# Minibinder variants against a Microbacteriaceae Fe-S oxidoreductase

The target was an Fe-S oxidoreductase from Microbacteriaceae.

Target sequence: MQLGTRWTVGEQAPASLPAVVSDAVAAVERELAATGVETDGWRWTLTWLEGEPVVELDDGTVIRYDPREDSAVIAQPAETDPGDAEER

Starting binder: PSRRERERRYLLNRINRLLIILSQYLAEIMPEADVQRFLRSVVELMATEDSFDGFMAALEARFGGAVSELDRRFPFVRRALRRNLEEVLRARQ

Computed backbone of the complex, before any changes:
Amino acid sequence: MQLGTRWTVGEQAPASLPAVVSDAVAAVERELAATGVETDGWRWTLTWLEGEPVVELDDGTVIRYDPREDSAVIAQPAETDPGDAEER
Amino acid sequence: PSRRERERRYLLNRINRLLIILSQYLAEIMPEADVQRFLRSVVELMATEDSFDGFMAALEARFGGAVSELDRRFPFVRRALRRNLEEVLRARQ
């Protein structure tokens, strides 16, 4: 499946998103603005994994939806996944 | 579905997003036929290369001018390629 929905930072997120996911998108955008990050030209990409939204910003930030808890999980593009990161 | 199956589905979903992102930015800097060739090479090299350095060297050998232009106009694309290759490599092991 190669079709997805994209929109620019600052534009309205798709109305199909659960409210907590739309709120997480807005929160990420507020944090970027507060830290002075230039997001000119950055876009979000929405794809659907087994009926649930997965939203990714061009910087690698991912927002997933947990339907059991009706919550959004924000994962930033840290160095590595938590399970693989413990090598010094 | 098992944890491994869920992780594979998430990985494929993530790669699909990468291809969507690449296709849209590549379309701004090259003809459609070259976009398709670039995307096929990314998929091929993700399946065959064992490191990000090897992956990028092979991609640059095929599309050096385009890689330079992506770095100039859309520097986050290189980071996206790295993140996704790292996920593919983890899944292959």
């Amino acid at each position: 499946m190669q079709l997805g929905t994209r929109w620019t930072v600052g534009e309205q997120a798709p109305a199909s998103l659960p409210a907590v996911v739309s709120d997480a998108v807005a929160a990420v955008e507020r944090e970027l603005a507060a830290t002075g990050v230039e997001t000119d030209g950055w876009r979000w990409t929405l794809t659907w994994l087994e009926g649930e939204p997965v939203v990714e910003l061009d910087d690698g930030t991912v927002i997933r939806y947990d339907p059991r808890e009706d919550s959004a999980v924000i994962a930033q593009p840290a160095e590595t996944d938590p399970g693989d990161a413990e090598e010094r | 579905p098992s944890r491994r199956e869920r992780e594979r589905r998430y990985l494929l979903n993530r790669i699909n997003r990468l291809l969507i992102i690449l296709s849209q930015y590549l379309a701004e800097i090259m003809p459609e036929a070259d976009v398709q060739r670039f995307l096929r090479s990314v998929v091929e090299l993700m399946a065959t290369e064992d490191s990000f350095d090897g992956f990028m060297a092979a991609l640059e050998a095929r599309f050096g001018g385009a890689v330079s232009e992506l770095d100039r106009r859309f520097p986050f694309v290189r980071r996206a390629l790295r993140r996704n290759l790292e996920e593919v490599l983890r899944a292959r092991q």

Nothing was tested at the bench, so all structures and effects on binding are a model's predictions.

## Helix 1 and the target's strands

Step 1 made the edit E28->D in the binder's helix 1, and the modelled interface stayed about the same. Neither acid kept a steady contact with the target. A hydrogen bond from binder Y25 to target R6 disappeared at no evident cost, and the starting design remained the incumbent, the best so far.

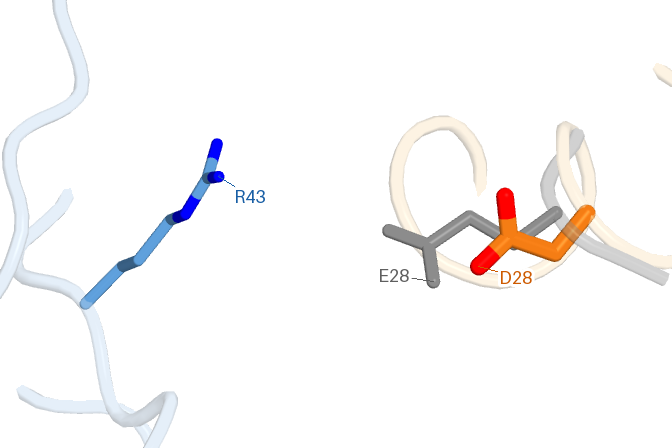
E28->D near target R43, with the old side chain in gray, the new one in orange and the target in blue. Dashes in these pictures mark polar contacts in a single prediction; the discussion ignores those that don't recur across predictions.

Step 2, Q24->D, made the design far more likely to bind, by the model. The glutamine had hydrogen-bonded to target R6. The aspartate still lay against R6 and formed salt bridges with both it and target R43. An acid is a natural partner for two arginines, although the edit changed length as well as charge, and either could have mattered. D24 was carried forward.

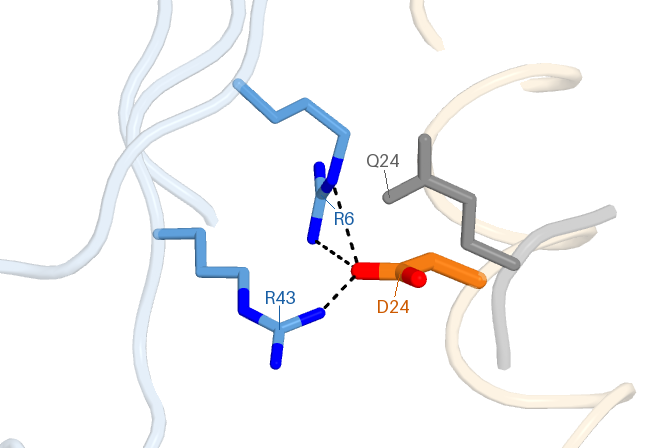
Q24->D beside target R6 and R43.

With N13->F in step 3, the modelled interface deteriorated sharply. The asparagine had hydrogen-bonded to target T47 and rested against L49. Phenylalanine is bulkier and its ring cannot make that bond, but it could not be placed reliably, so the structural cause is uncertain.

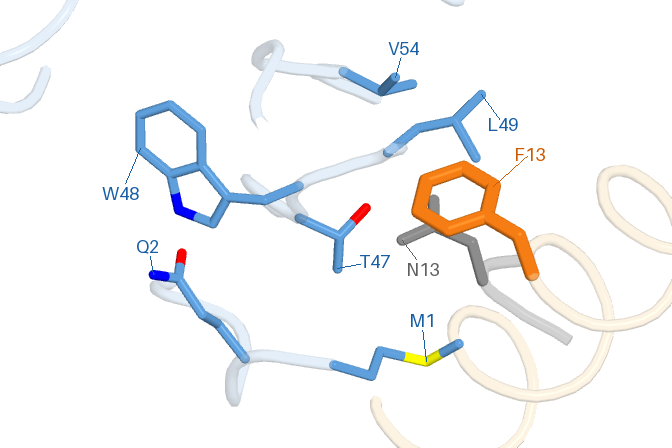
N13->F among target T47, W48, L49 and V54.

Step 4 tried Y25->K, which left predicted binding roughly level. The tyrosine had hydrogen-bonded to target D58 and the backbone of G41, whereas the lysine sat near the like charges of target R6 and R43. These contacts do not explain why the swap was tolerated. The incumbent kept Y25.

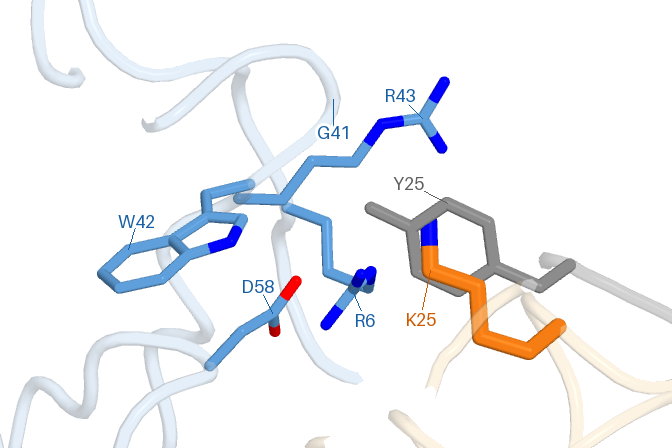
Y25->K with target R6, G41, R43 and D58.

D24->G, in step 5, made little difference to the modelled interface. Both salt bridges vanished and the glycine only grazed target R6, while binder I21 settled against target T45. That packing may have compensated, or the gain in step 2 may have owed more to removing glutamine than to adding charge. D24 stayed.

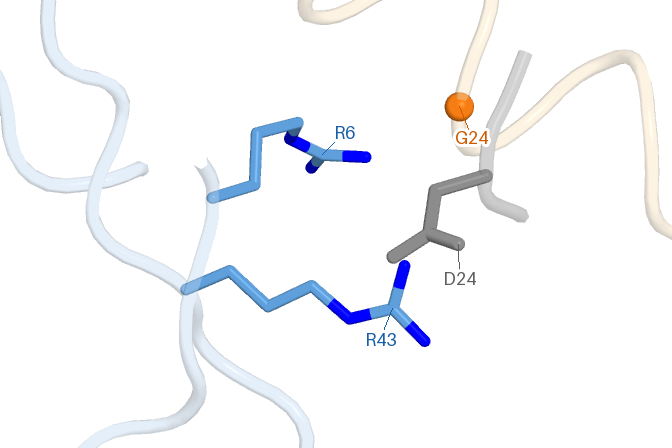
D24->G beside target R6 and R43.

After R17->M in step 6, the design was much less likely to bind, by the model. The arginine had stretched across target T45, T47, V54 and E56, with a hydrogen bond to T47 and a salt bridge to E56. Methionine covered the same residues and V55 too, but made neither polar interaction, which suggests that packing alone is not enough here.

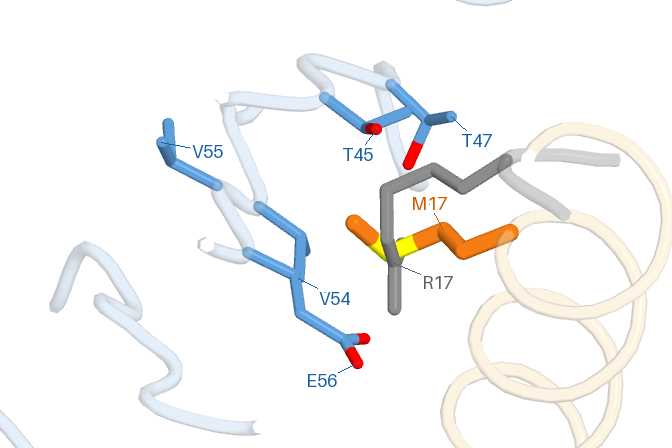
R17->M over target T45, T47, V54, V55 and E56.

Step 7 introduced N13->W, and the modelled interface deteriorated greatly. Like phenylalanine, the tryptophan had no dependable placement. A large ring probably does not fit where asparagine met target T47 and L49.

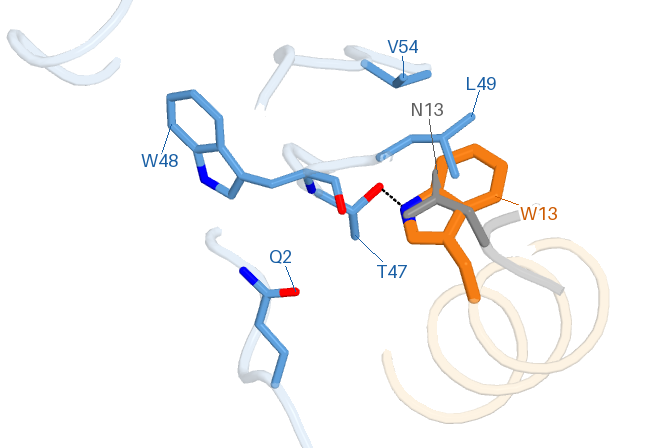
N13->W among target Q2, T47, W48, L49 and V54.

In step 8, N16->V brought a large drop in the predicted likelihood of binding. The asparagine had only brushed target Q2 and T47, and valine made no lasting contact, so the contacts explain little. Valine's branched side chain is poorly suited to helices, which may have contributed.

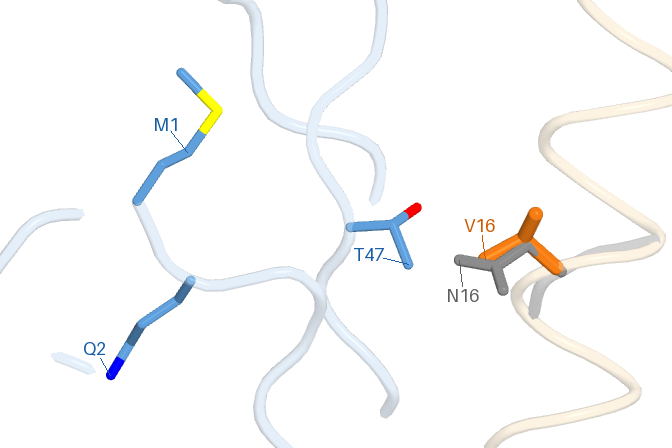
N16->V near target M1, Q2 and T47.

## Helices 1 and 5 along the target's strands and loops

Step 9 placed F76->K in the binder's helix 5, and the modelled interface deteriorated. Both side chains lay against target D58, but the lysine formed no salt bridge with it. The site seems to prefer a broad aromatic surface to a flexible chain, even one whose charge complements the target's.

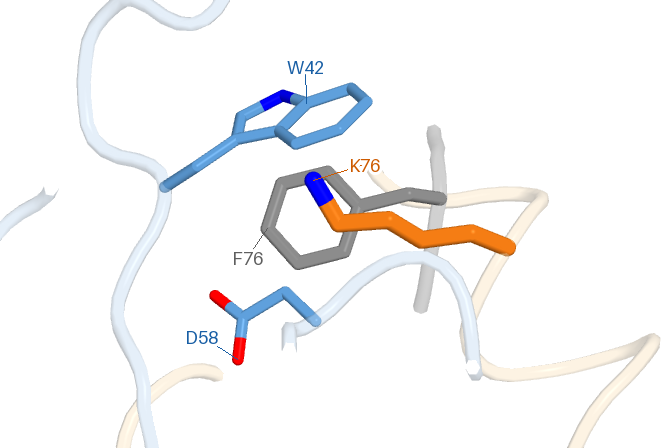
F76->K next to target W42 and D58.

Back in helix 1, I21->M improved the modelled interface greatly in step 10. Isoleucine had made only glancing contact with target R6, T45, E56 and D58. Methionine packed against R6 and D58, probably because its unbranched chain reaches farther. Elsewhere, binder E28 gained a salt bridge to target R43, binder F76 met target W42, and binder R83 hydrogen-bonded to the backbone of target D58. M21 joined D24 in the incumbent.

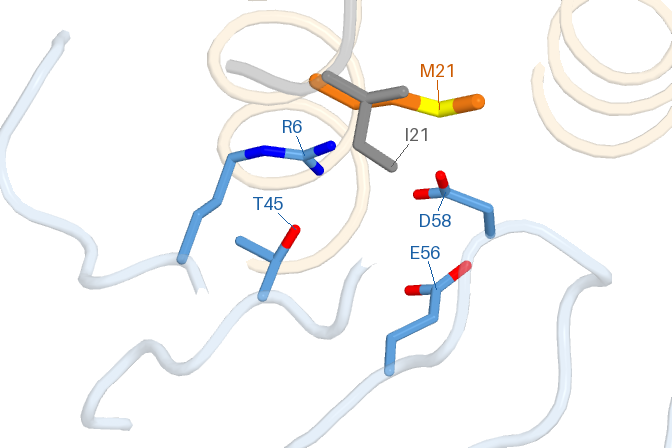
I21->M with target R6, T45, E56 and D58.

Step 11, R83->N in helix 5, left the design less likely to bind, by the model. The arginine had hydrogen-bonded to the backbone of target D58 and D59 and leaned on G60. Asparagine, apparently too short to reach that loop, only skimmed target P77.

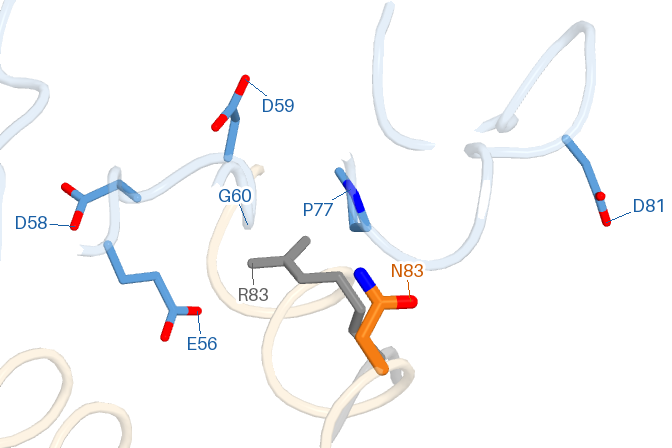
R83->N near target D58, D59, G60 and P77.

N13->Q followed in step 12, and the modelled interface deteriorated severely. Glutamine kept the asparagine's hydrogen bonds to target T47 and the W48 backbone, along with its packing against L49, so the contacts do not account for the loss. Together with the two aromatic edits, the result suggests little tolerance for anything larger than asparagine.

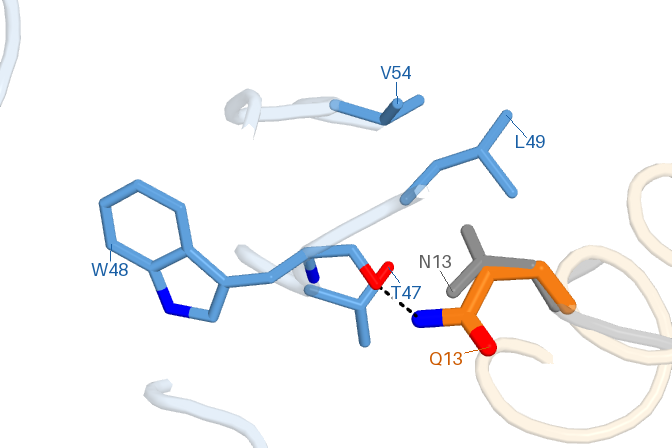
N13->Q among target T47, W48, L49 and V54.

In step 13, Y25->E lowered the predicted likelihood of binding. The tyrosine had hydrogen-bonded to target R6, D58 and the G41 backbone. Glutamate formed salt bridges with target R6 and R43 but brought its charge close to D58. Binder M21 and R83 both lost contact with that aspartate, and R83 also left target G60 while pairing with E56. Since lysine had been tolerated here, repulsion from D58 is a likelier cause than loss of the ring.

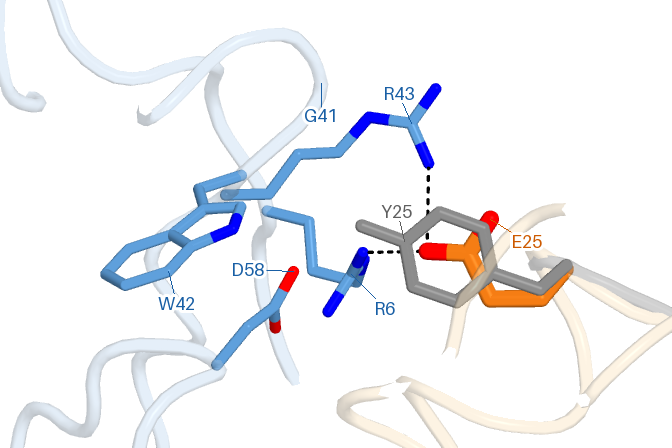
Y25->E with target R6, G41, R43 and D58.

Step 14 made the edit F76->W, and the modelled interface improved. Tryptophan preserved the phenylalanine's contacts with target W42 and D58, extended to G41 and added a hydrogen bond to D58. Binder R83 also came to rest on target D59. A larger ring bearing an NH donor plausibly suits a loop surface that offers both an aromatic and an acid. W76 was carried forward.

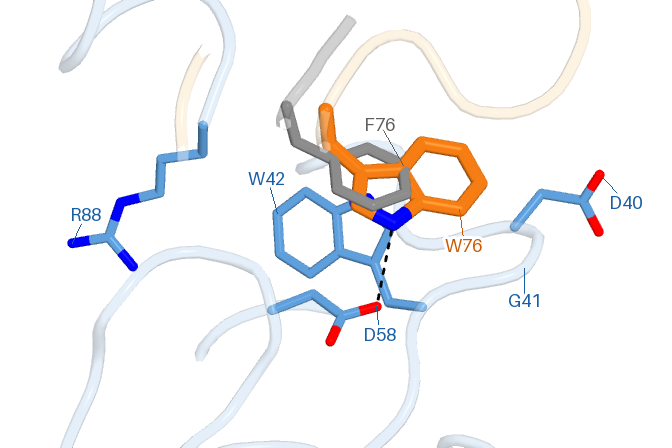
F76->W next to target G41, W42 and D58.

With Y25->F in step 15, the design was about as likely to bind as the incumbent, by the model. Removing the hydroxyl erased the position's hydrogen bonds and left the ring against target R43 alone, while binder R14 gained a salt bridge to target E56. As with lysine, the tyrosine's bonds appeared dispensable, though Y25 was retained.

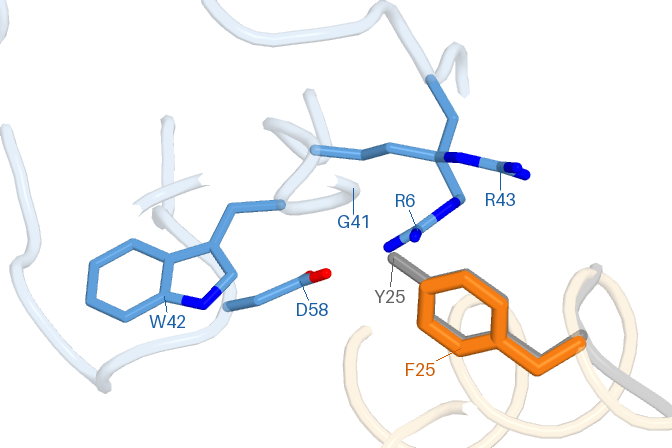
Y25->F with target R6, G41, R43 and D58.

Step 16 restored the starting residue with M21->I, and the modelled interface deteriorated. Packing against target R6 and D58 gave way to faint contacts with T45, E56 and D58, and binder Y25 no longer lay against target R6. This agreed with step 10 in pointing to the value of methionine's reach.

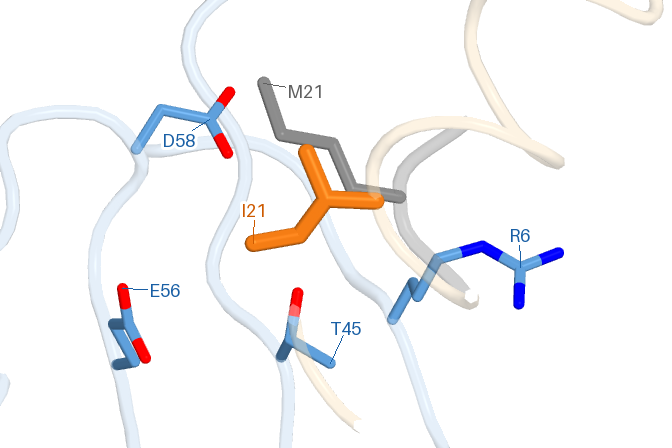
M21->I with target R6, T45, E56 and D58.

M21->Y, in step 17, made binding far less likely, by the model. The tyrosine touched target R6 but not D58, and binder Y25 lost its packing against target R6 and R43. A rigid ring may have displaced its neighbour where flexible methionine could fit alongside it.

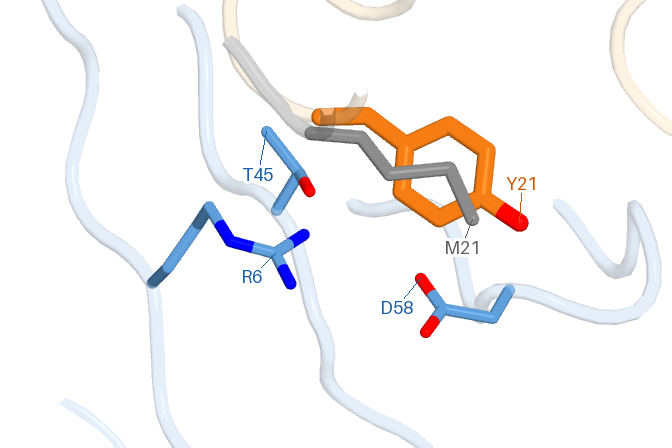
M21->Y with target R6, T45 and D58.

## Helix 1 near target M1 and E50

Step 18 tried S23->D, and the modelled interface was essentially unchanged. Serine had scarcely reached target M1 and aspartate found no steady partner, as might be expected at the rim of an interface. The incumbent kept S23.

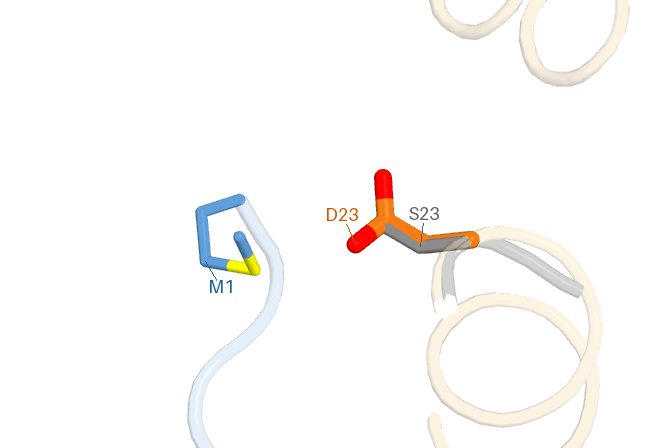
S23->D near target M1.

For R9->K in step 19, predicted binding held about steady. Lysine made the same salt bridge to target E50 as arginine, so either positive side chain appears to serve. R9 stayed.

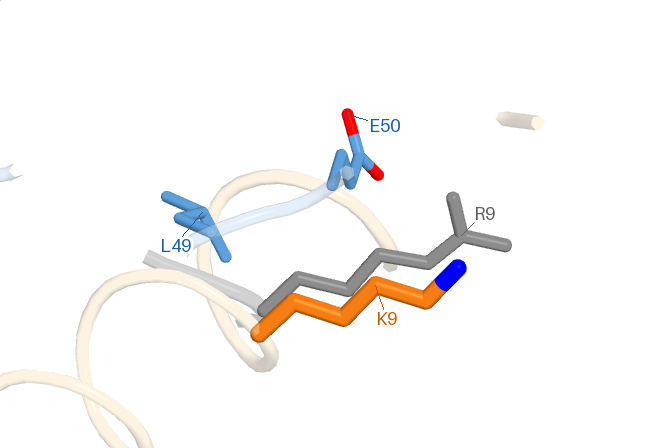
R9->K beside target L49 and E50.

## The whole interface

The best design overall carried Q24->D, I21->M and F76->W. It was far more likely to bind than the start, by the model, and its interface was predicted with confidence.

Its sequence: PSRRERERRYLLNRINRLLIMLSDYLAEIMPEADVQRFLRSVVELMATEDSFDGFMAALEARFGGAVSELDRRFPWVRRALRRNLEEVLRARQ

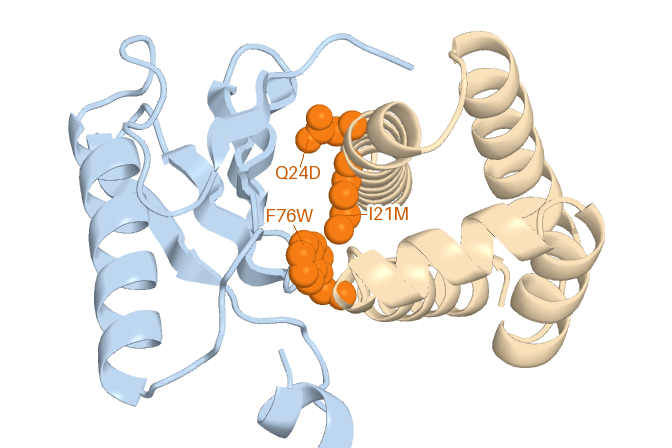
The whole complex, with the target in pale blue, the binder in pale orange and the side chains that differ from the start as orange spheres.

The predictions favor a binder that lays helix 1 across the target's strands with closely fitted polar side chains. Binder N13 met target T47, W48 and L49, and binder R17 bonded to target T47 and E56. Every replacement tried at these positions was very costly, as was valine in place of binder N16, which hydrogen-bonded to the backbone of target Q2 in the best design.

Around target D58, the predictions favor a long, flexible, nonpolar side chain at binder position 21, a large aromatic that can donate a hydrogen bond at 76, and an arginine at 83 to reach the loop backbone. Facing target R6 and R43, binder position 24 did better with aspartate than with glutamine, though glycine served about as well as aspartate. Binder positions 9, 23 and 28 tolerated the single edit tried at each, and 25 accepted lysine or phenylalanine.

By the same predictions, a binder should avoid anything larger than asparagine at 13, valine at 16, a purely nonpolar side chain at 17, isoleucine or tyrosine at 21, glutamate at 25, lysine at 76 and a short side chain such as asparagine at 83.